# Nanobody design against a bacterial GIY-YIG domain-containing protein

Target, a bacterial GIY-YIG domain-containing protein: MSWFVYIVECCDETLYCGITCDIARRLNEHNGTLSGGAKYTASRRPVRLVASAEVESRAEAARIEARIKKLPKRKKLNFIASLKQI

Starting nanobody, numbered sequentially along its chain: QVQLQESGGGLVQPGGSLRLSCAASGSVSGIKLMGWYRQPPGKQREWVATIRSSGTTYYADSVKGRFAISRDNAKNTVYLQMNDLKPEDTAVYYCNALKGRRQSWGQGTQVTVSS

This is the structural model for those sequences.
């Protein structure tokens, strides 16, 4: 089972970071095609995927998510892009 | 605080049109987004359309090409022009405004599409 850390851009141009094992399903949840989204994104629809990275485990995804949430907006995308190298 | 007042709902036959209005009042400076959501009978509220303060518009796939969201800044009013209405468009339509982290909702207006 693959785990991902991802970033979506919301309609108000803010970023939301999360983790999932299925990016397509999670986007549908955020945009309301499926139930189970997040309060933050529900009032900022539509949202679109702007970055993702596959990671080795759920625990690693959660650790990386926490680091991304502490970064300034302008650094979040660069950080997740560095994870995709190799 | 932002107050929202919707109008323009009603009963219409399939293929017909309606125009919804949402007048914003109160502390309207700084609204980032305004939008329309709808709640069909027995279902959860779903997103319909969004307009940004810049004027950029977005639509759910189910209404794209049939509905148009627009804004009159002088009146602080957002409209939803609904064309080629179908029975599945039957719902209570709600206006929403986002300012900072705070969202405001209108009372809702009923749209019924039935032959």
């Amino acid at each position: 089972m693959s785990w991902f850390v991802y970033i979506v851009e919301c309609c108000d141009e803010t970023l939301y970071c999360g983790i999932t094992c299925d990016i397509a399903r999670r986007l549908n949840e955020h945009n309301g095609t499926l139930s189970g989204g997040a309060k933050y994104t529900a009032s900022r629809r539509p949202v679109r995927l702007v970055a993702s990275a596959e990671v080795e485990s759920r625990a690693e995804a959660a650790r990386i998510e926490a680091r991304i949430k502490k970064l300034p907006k302008r650094k979040k995308l660069n950080f997740i892009a560095s994870l995709k190298q190799i | 605080q932002v107050q929202l007042q919707e109008s323009g709902g009603g009963l219409v036959q399939p293929g017909g049109s309606l125009r919804l209005s949402c007048a914003a009042s109160g502390s309207v400076s700084g609204i980032k987004l305004m939008g329309w959501y709808r709640q069909p009978p027995g279902k959860q509220r779903e997103w319909v359309a969004t307009i940004r303060s810049s004027g950029t518009t977005y639509y759910a796939d189910s209404v794209k090409g049939r509905f148009a969201i627009s804004r009159d800044n002088a009146k602080n009013t957002v409209y939803l022009q609904m064309n080629d209405l179908k029975p599945e468009d039957t719902a209570v339509y709600y206006c929403n405004a986002l300012k900072g982290r705070r969202q405001s909702w209108g009372q809702g207006t009923q749209v019924t599409v039935s032959s």

All structures and outcomes described here were predicted by a model, not measured in an experiment.

## CDR1 and CDR3 beside target D12 and R44

The first design combined K32->R in the binder's CDR1 with L98->D and R101->Y in CDR3, and the predicted call was worse than the start. Binder L98 had rested against target D12 and R44, while K32 grazed D12 and R101 grazed R44. The mutant could not be placed reliably, so its contacts were unknown. An aspartate at 98 may have been repelled by target D12, but no mutation could be blamed individually.

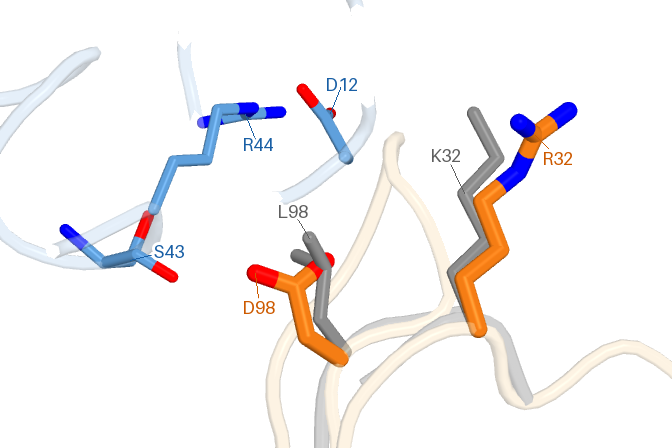
L98->D and K32->R laid onto the earlier pose, with old side chains in gray, new ones in orange and target D12, S43 and R44 in blue. The close-ups each come from a single predicted structure, whose polar contacts are dashed; the text goes by what most predictions agree on, which may be fewer bonds.

The next design made L33->I in CDR1 of the starting sequence. On this prediction, it would bind more weakly. The leucine had lain against target C11 and D12, and the isoleucine version had no dependable binding mode. The two side chains differ in branching rather than size, and the contacts did not explain the loss.

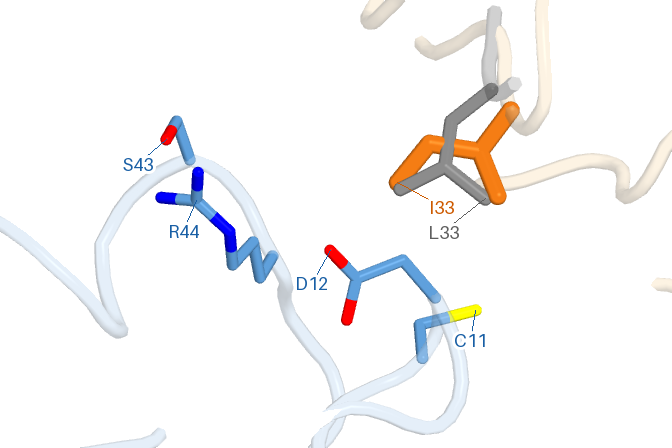
L33->I near target C11, D12, S43 and R44.

From what the model said, the CDR3 mutations L98->V, R101->K and R102->E together likely enhanced binding by a large margin. Where L98 had met target D12 and R44, the shorter valine met S43 and R44. K101 formed a hydrogen bond from its backbone to R44, and E102 brushed that residue, where R102 had made no lasting contact.

Elsewhere in the binder, L33 gained contact with target R44, Y37 settled against A42, and N96 hydrogen-bonded to the S43 backbone. A smaller, less positive CDR3 may have allowed a closer approach to this arginine-bearing loop, although the credit could not be divided. All three mutations were carried forward.

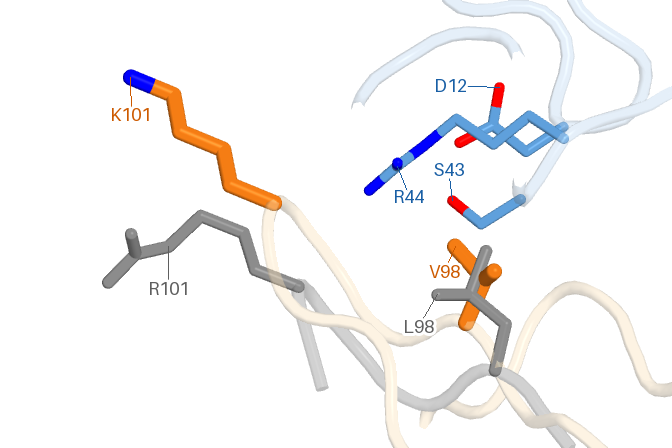
L98->V and R101->K near target D12, S43 and R44.

When L33->I was introduced on this new background, the model showed tighter binding, and the mutation was kept. Isoleucine touched target C11, D12 and R44 just as leucine had, and binder Q103 lost a hydrogen bond to R44, so the contacts did not account for the gain. The same mutation had been unfavorable with the original CDR3, which suggested that the fit at 33 depended on the neighboring loop.

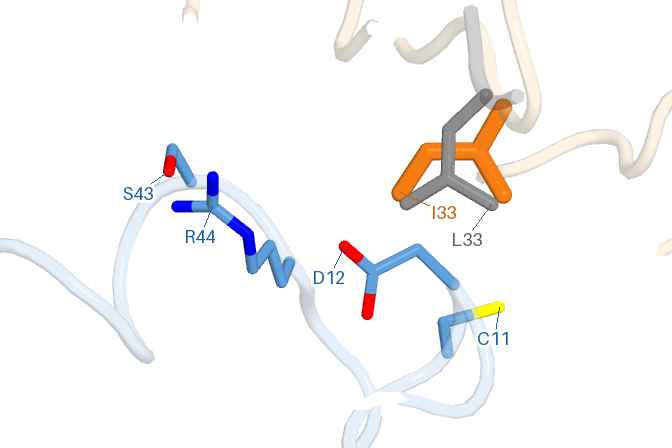
L33->I beside target C11, D12, S43 and R44.

## Around the target's C11–E13 segment and S43

For R52->E in the binder's CDR2, the predicted call was far worse than the best design so far. The arginine had donated a hydrogen bond to the backbone of target C11 and formed a salt bridge with E13. No credible complex emerged with glutamate, which cannot donate that bond and would probably be repelled by the acidic D12 and E13.

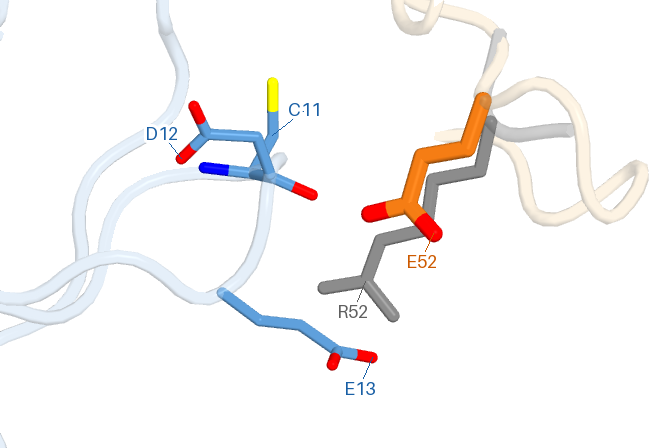
R52->E near target C11, D12 and E13.

The following design carried I33->Y, T56->S and E102->R. On this prediction, they would make binding much weaker. Binder I33 had nestled among target C11, D12 and R44, E102 had skimmed R44, and T56 had no persistent partner. The model found no convincing placement for the mutant. Crowding by tyrosine and repulsion between R102 and target R44 were both plausible, but this design could not separate them.

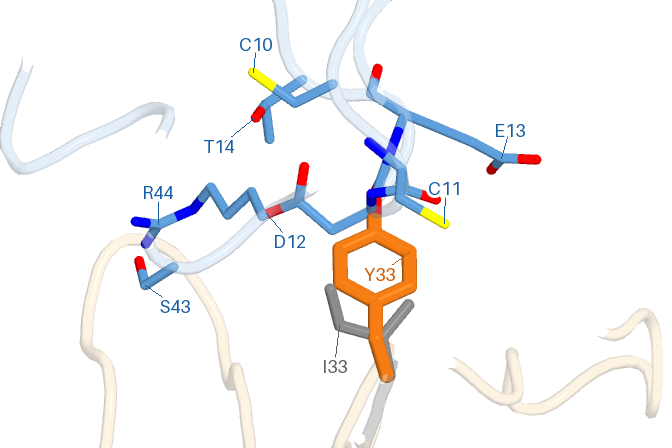
I33->Y laid onto the earlier pose, near target C11, D12, E13, S43 and R44.

According to the model, Q103->A in CDR3 likely enhanced binding, and it joined the best design so far. The glutamine had leaned against target S43 and hydrogen-bonded to it, whereas alanine made only glancing contact. The contacts alone therefore did not explain the improvement. One possibility was that the bond had not repaid the cost of immobilizing a flexible polar side chain and stripping away its water.

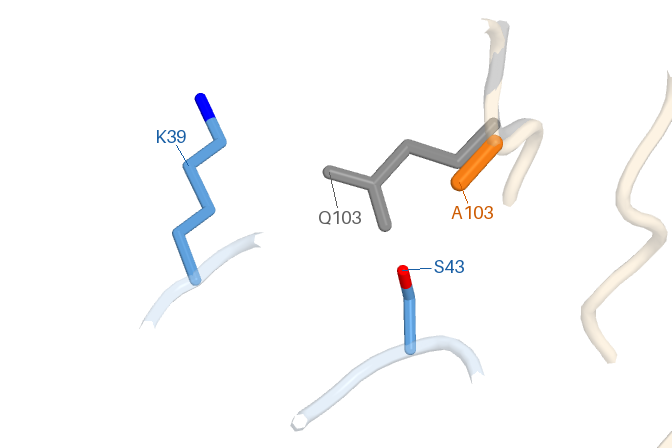
Q103->A near target K39 and S43.

With I33->Y introduced alone, the predicted result was much looser binding. The isoleucine's contacts with target C11, D12 and R44 gave way to an uncertain placement of the whole binder. Tyrosine was thus sufficient to produce a loss like that of the earlier triple mutant, probably because its ring was too large for a space that accommodated leucine or isoleucine.

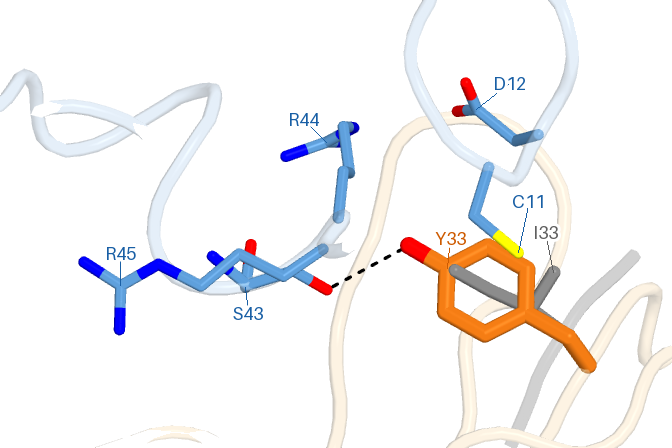
I33->Y near target C11, D12, S43, R44 and R45.

For K32->N, R52->Y and Y58->R together, the computed call was far worse. In the best design so far, binder K32 and R52 both formed salt bridges with target E13, R52 also bonded to the C11 backbone, and Y58 lay across C11 and P46. The mutant had no trustworthy pose. It removed the positive charges facing E13 and an aromatic contact at once, so their separate costs were unclear.

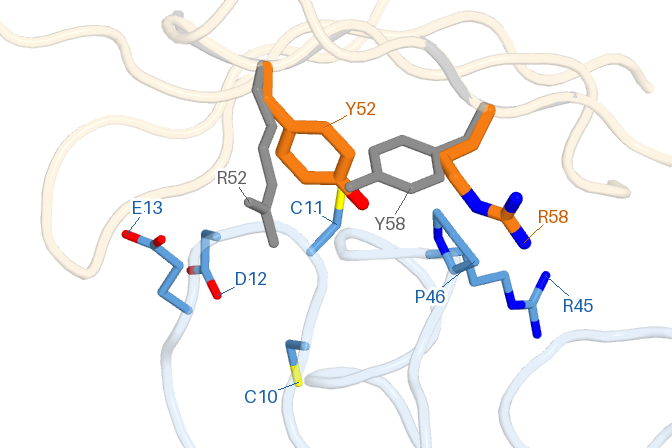
R52->Y and Y58->R laid onto the earlier pose, near target C11, D12, E13, R45 and P46.

## Where the CDRs meet target C11 and A42–P46

Another design combined I33->S, Y58->R and E102->D. On this prediction, binding would be far weaker. Binder S33 only grazed target C11 and D12 and no longer reached R44. R58 kept the tyrosine's contact with P46 but not with C11, while D102 brushed R44 as glutamate had.

Binder Y37 gained contact with target R45 but lost its packing and backbone hydrogen bond at A42, and the K32 salt bridge to E13 disappeared. Reduced nonpolar coverage of C11 may have let the binder shift.

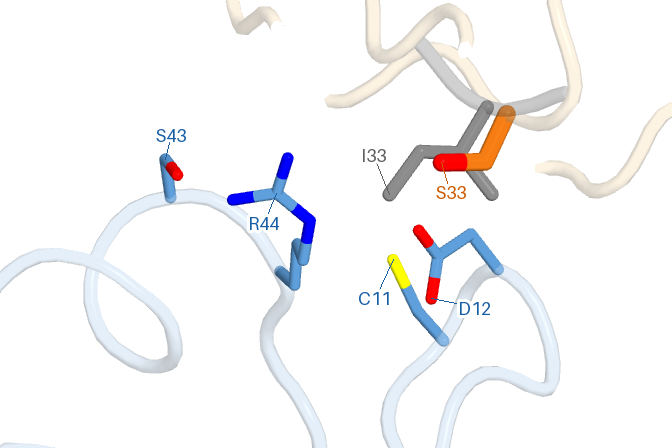
I33->S near target C11, D12, S43 and R44.

From what the model said, I33->P, N96->V and G100->S likely diminished binding greatly. Proline at 33 still met target C11 and D12, but not R44. In CDR3, valine could not reproduce the hydrogen bond from N96 to the target S43 backbone, and S100 retained the glycine's faint contact with D12 while losing that with R44. Binder Y58 also left C11. Both proline and the replacement of glycine restrict backbone shape, so loop distortion may have contributed, though no single cause was isolated.

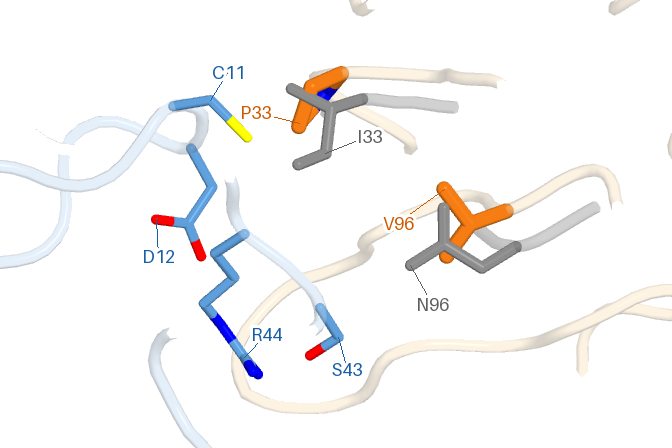
I33->P and N96->V near target C11, D12, S43 and R44.

When I33->S, V98->Q and K101->E were introduced, the model showed much looser binding. Binder Q98 kept the valine's contacts with target D12 and R44 and added a hydrogen bond to the S43 backbone. E101 preserved the main-chain bond to R44, but S33 touched only C11.

Although binder T50 gained contact with target P46, K32 again lost E13 and Y37 again lost A42. The recurrence of these losses in both serine designs suggested that the bulk of I33 helped seat the binder, but serine was never tested alone.

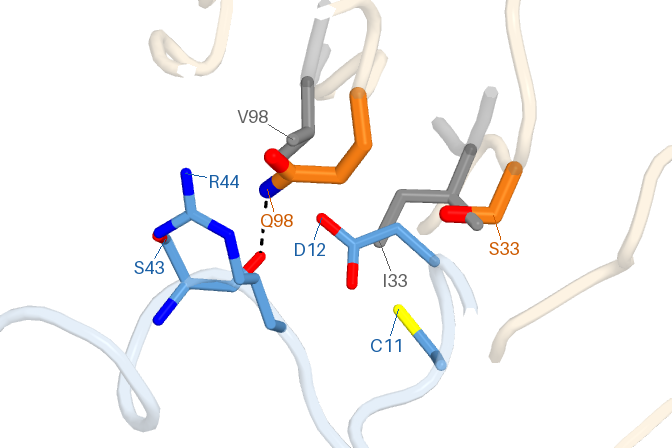
V98->Q and I33->S near target C11, D12, S43 and R44.

## CDR2 against target C11, E13 and P46

For Y58->V, the predicted call was no real difference, and tyrosine was retained. Valine still met target P46 but gave up C11, against which binder R52 now rested. Both K32 and R52 lost their salt bridges to target E13. The unchanged outcome suggested that neither the aromatic ring nor those salt bridges were indispensable, perhaps because the new R52 contact compensated.

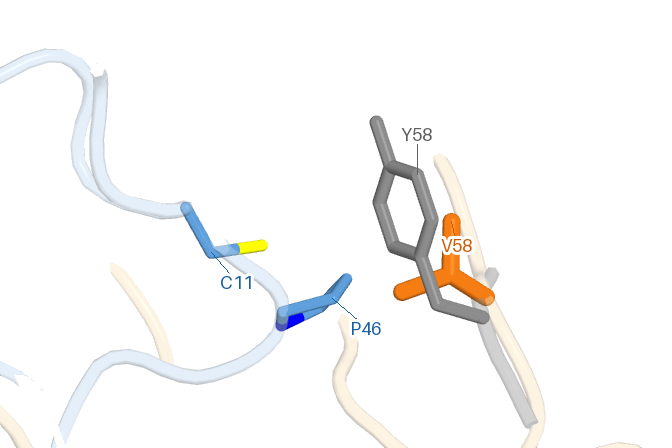
Y58->V near target C11 and P46.

R52->Y was then made alone, and on this prediction it would make binding far weaker. The arginine's bonds to target E13 and the C11 backbone were replaced by no well-defined interface. A rigid, neutral ring probably could not reach the same partners. This mutation by itself could have accounted for the loss in the earlier triple mutant that contained it.

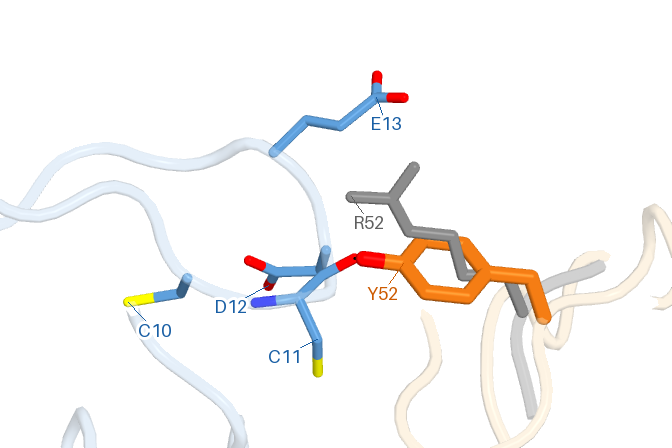
R52->Y near target C10, C11, D12 and E13.

By the model's account, T50->K likely diminished binding. Threonine had touched target C11 and hydrogen-bonded to the R45 backbone. Lysine bonded to the backbones of both S43 and R45 but left C11. Meanwhile, binder I33 lost contact with target R44, and R52 and N96 lost their hydrogen bonds to the C11 and S43 backbones. The longer side chain seemed to gain its new bond at the expense of its neighbors.

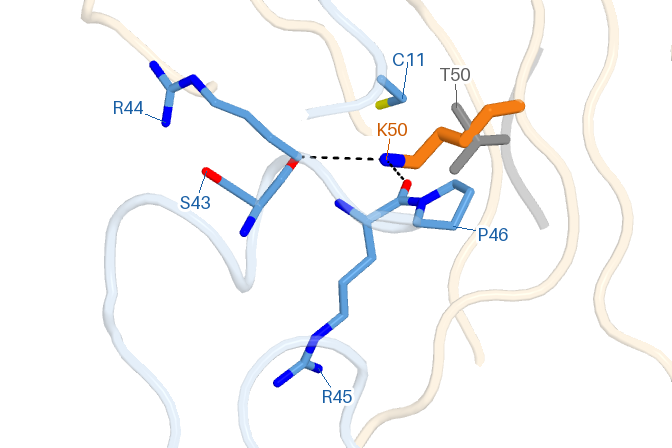
T50->K near target C11, S43, R44, R45 and P46.

With R52->I introduced, the expected result was much looser binding. Isoleucine lay against target C11 but could form neither the backbone hydrogen bond nor the salt bridge to E13. Binder V98 gained contact with target S43, but K32 lost E13, Y58 lost C11, and Y37 lost its bond to the S43 backbone.

Acidic, aromatic and aliphatic replacements at 52 had all fared much worse. Since Y58->V had tolerated the loss of the salt bridges, the arginine's value probably also lay in its reach and its bond to the C11 backbone.

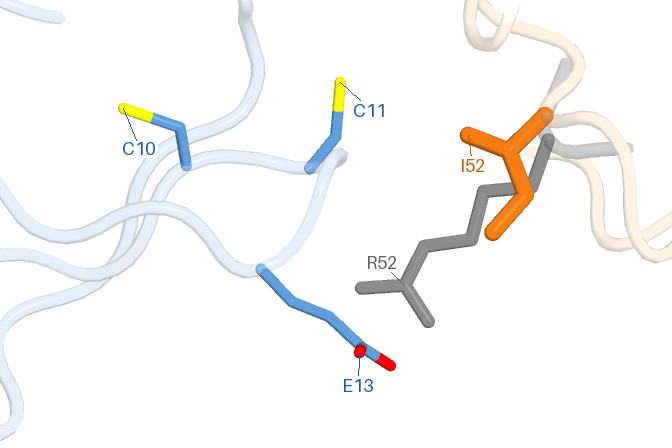
R52->I near target C10, C11 and E13.

## The complex and the target's preferences

The best design overall carried L33->I, L98->V, R101->K, R102->E and Q103->A. It had a confidently modelled interface and was predicted to bind far better than the start.

Final nanobody: QVQLQESGGGLVQPGGSLRLSCAASGSVSGIKIMGWYRQPPGKQREWVATIRSSGTTYYADSVKGRFAISRDNAKNTVYLQMNDLKPEDTAVYYCNAVKGKEASWGQGTQVTVSS

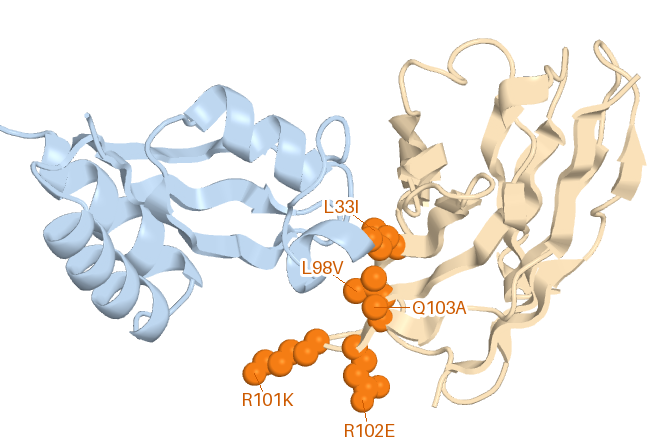
The whole final complex, with the target in pale blue, the binder in pale orange and side chains that differ from the start as orange spheres.

At the target's C11–E13 segment, the predictions favored a long, positive hydrogen-bond donor, arginine, at binder position 52, supported by K32 near target E13. They favored a medium-sized aliphatic residue at 33, between target C11, D12 and R44, with isoleucine preferred once CDR3 had changed. Position 50 suited a short threonine, while 58 accepted either tyrosine or valine against target P46.

Along target A42–P46, the favored binder offered hydrogen bonds to the target backbone from Y37, T50 and N96, with framework W47 against R45 and P46 and W105 against S43. The framework residues were never varied. In CDR3, the predictions favored V98, K101 and E102 as a set, and a small alanine at 103.

The changes to avoid, on these predictions, were replacing R52, placing tyrosine at 33 and lengthening 50 to lysine. Serine and proline at 33 were also suspect, though seen only in combinations. An added hydrogen bond did not ensure better predicted binding, and side chains that left their neighbors' contacts intact generally appeared the safer choice.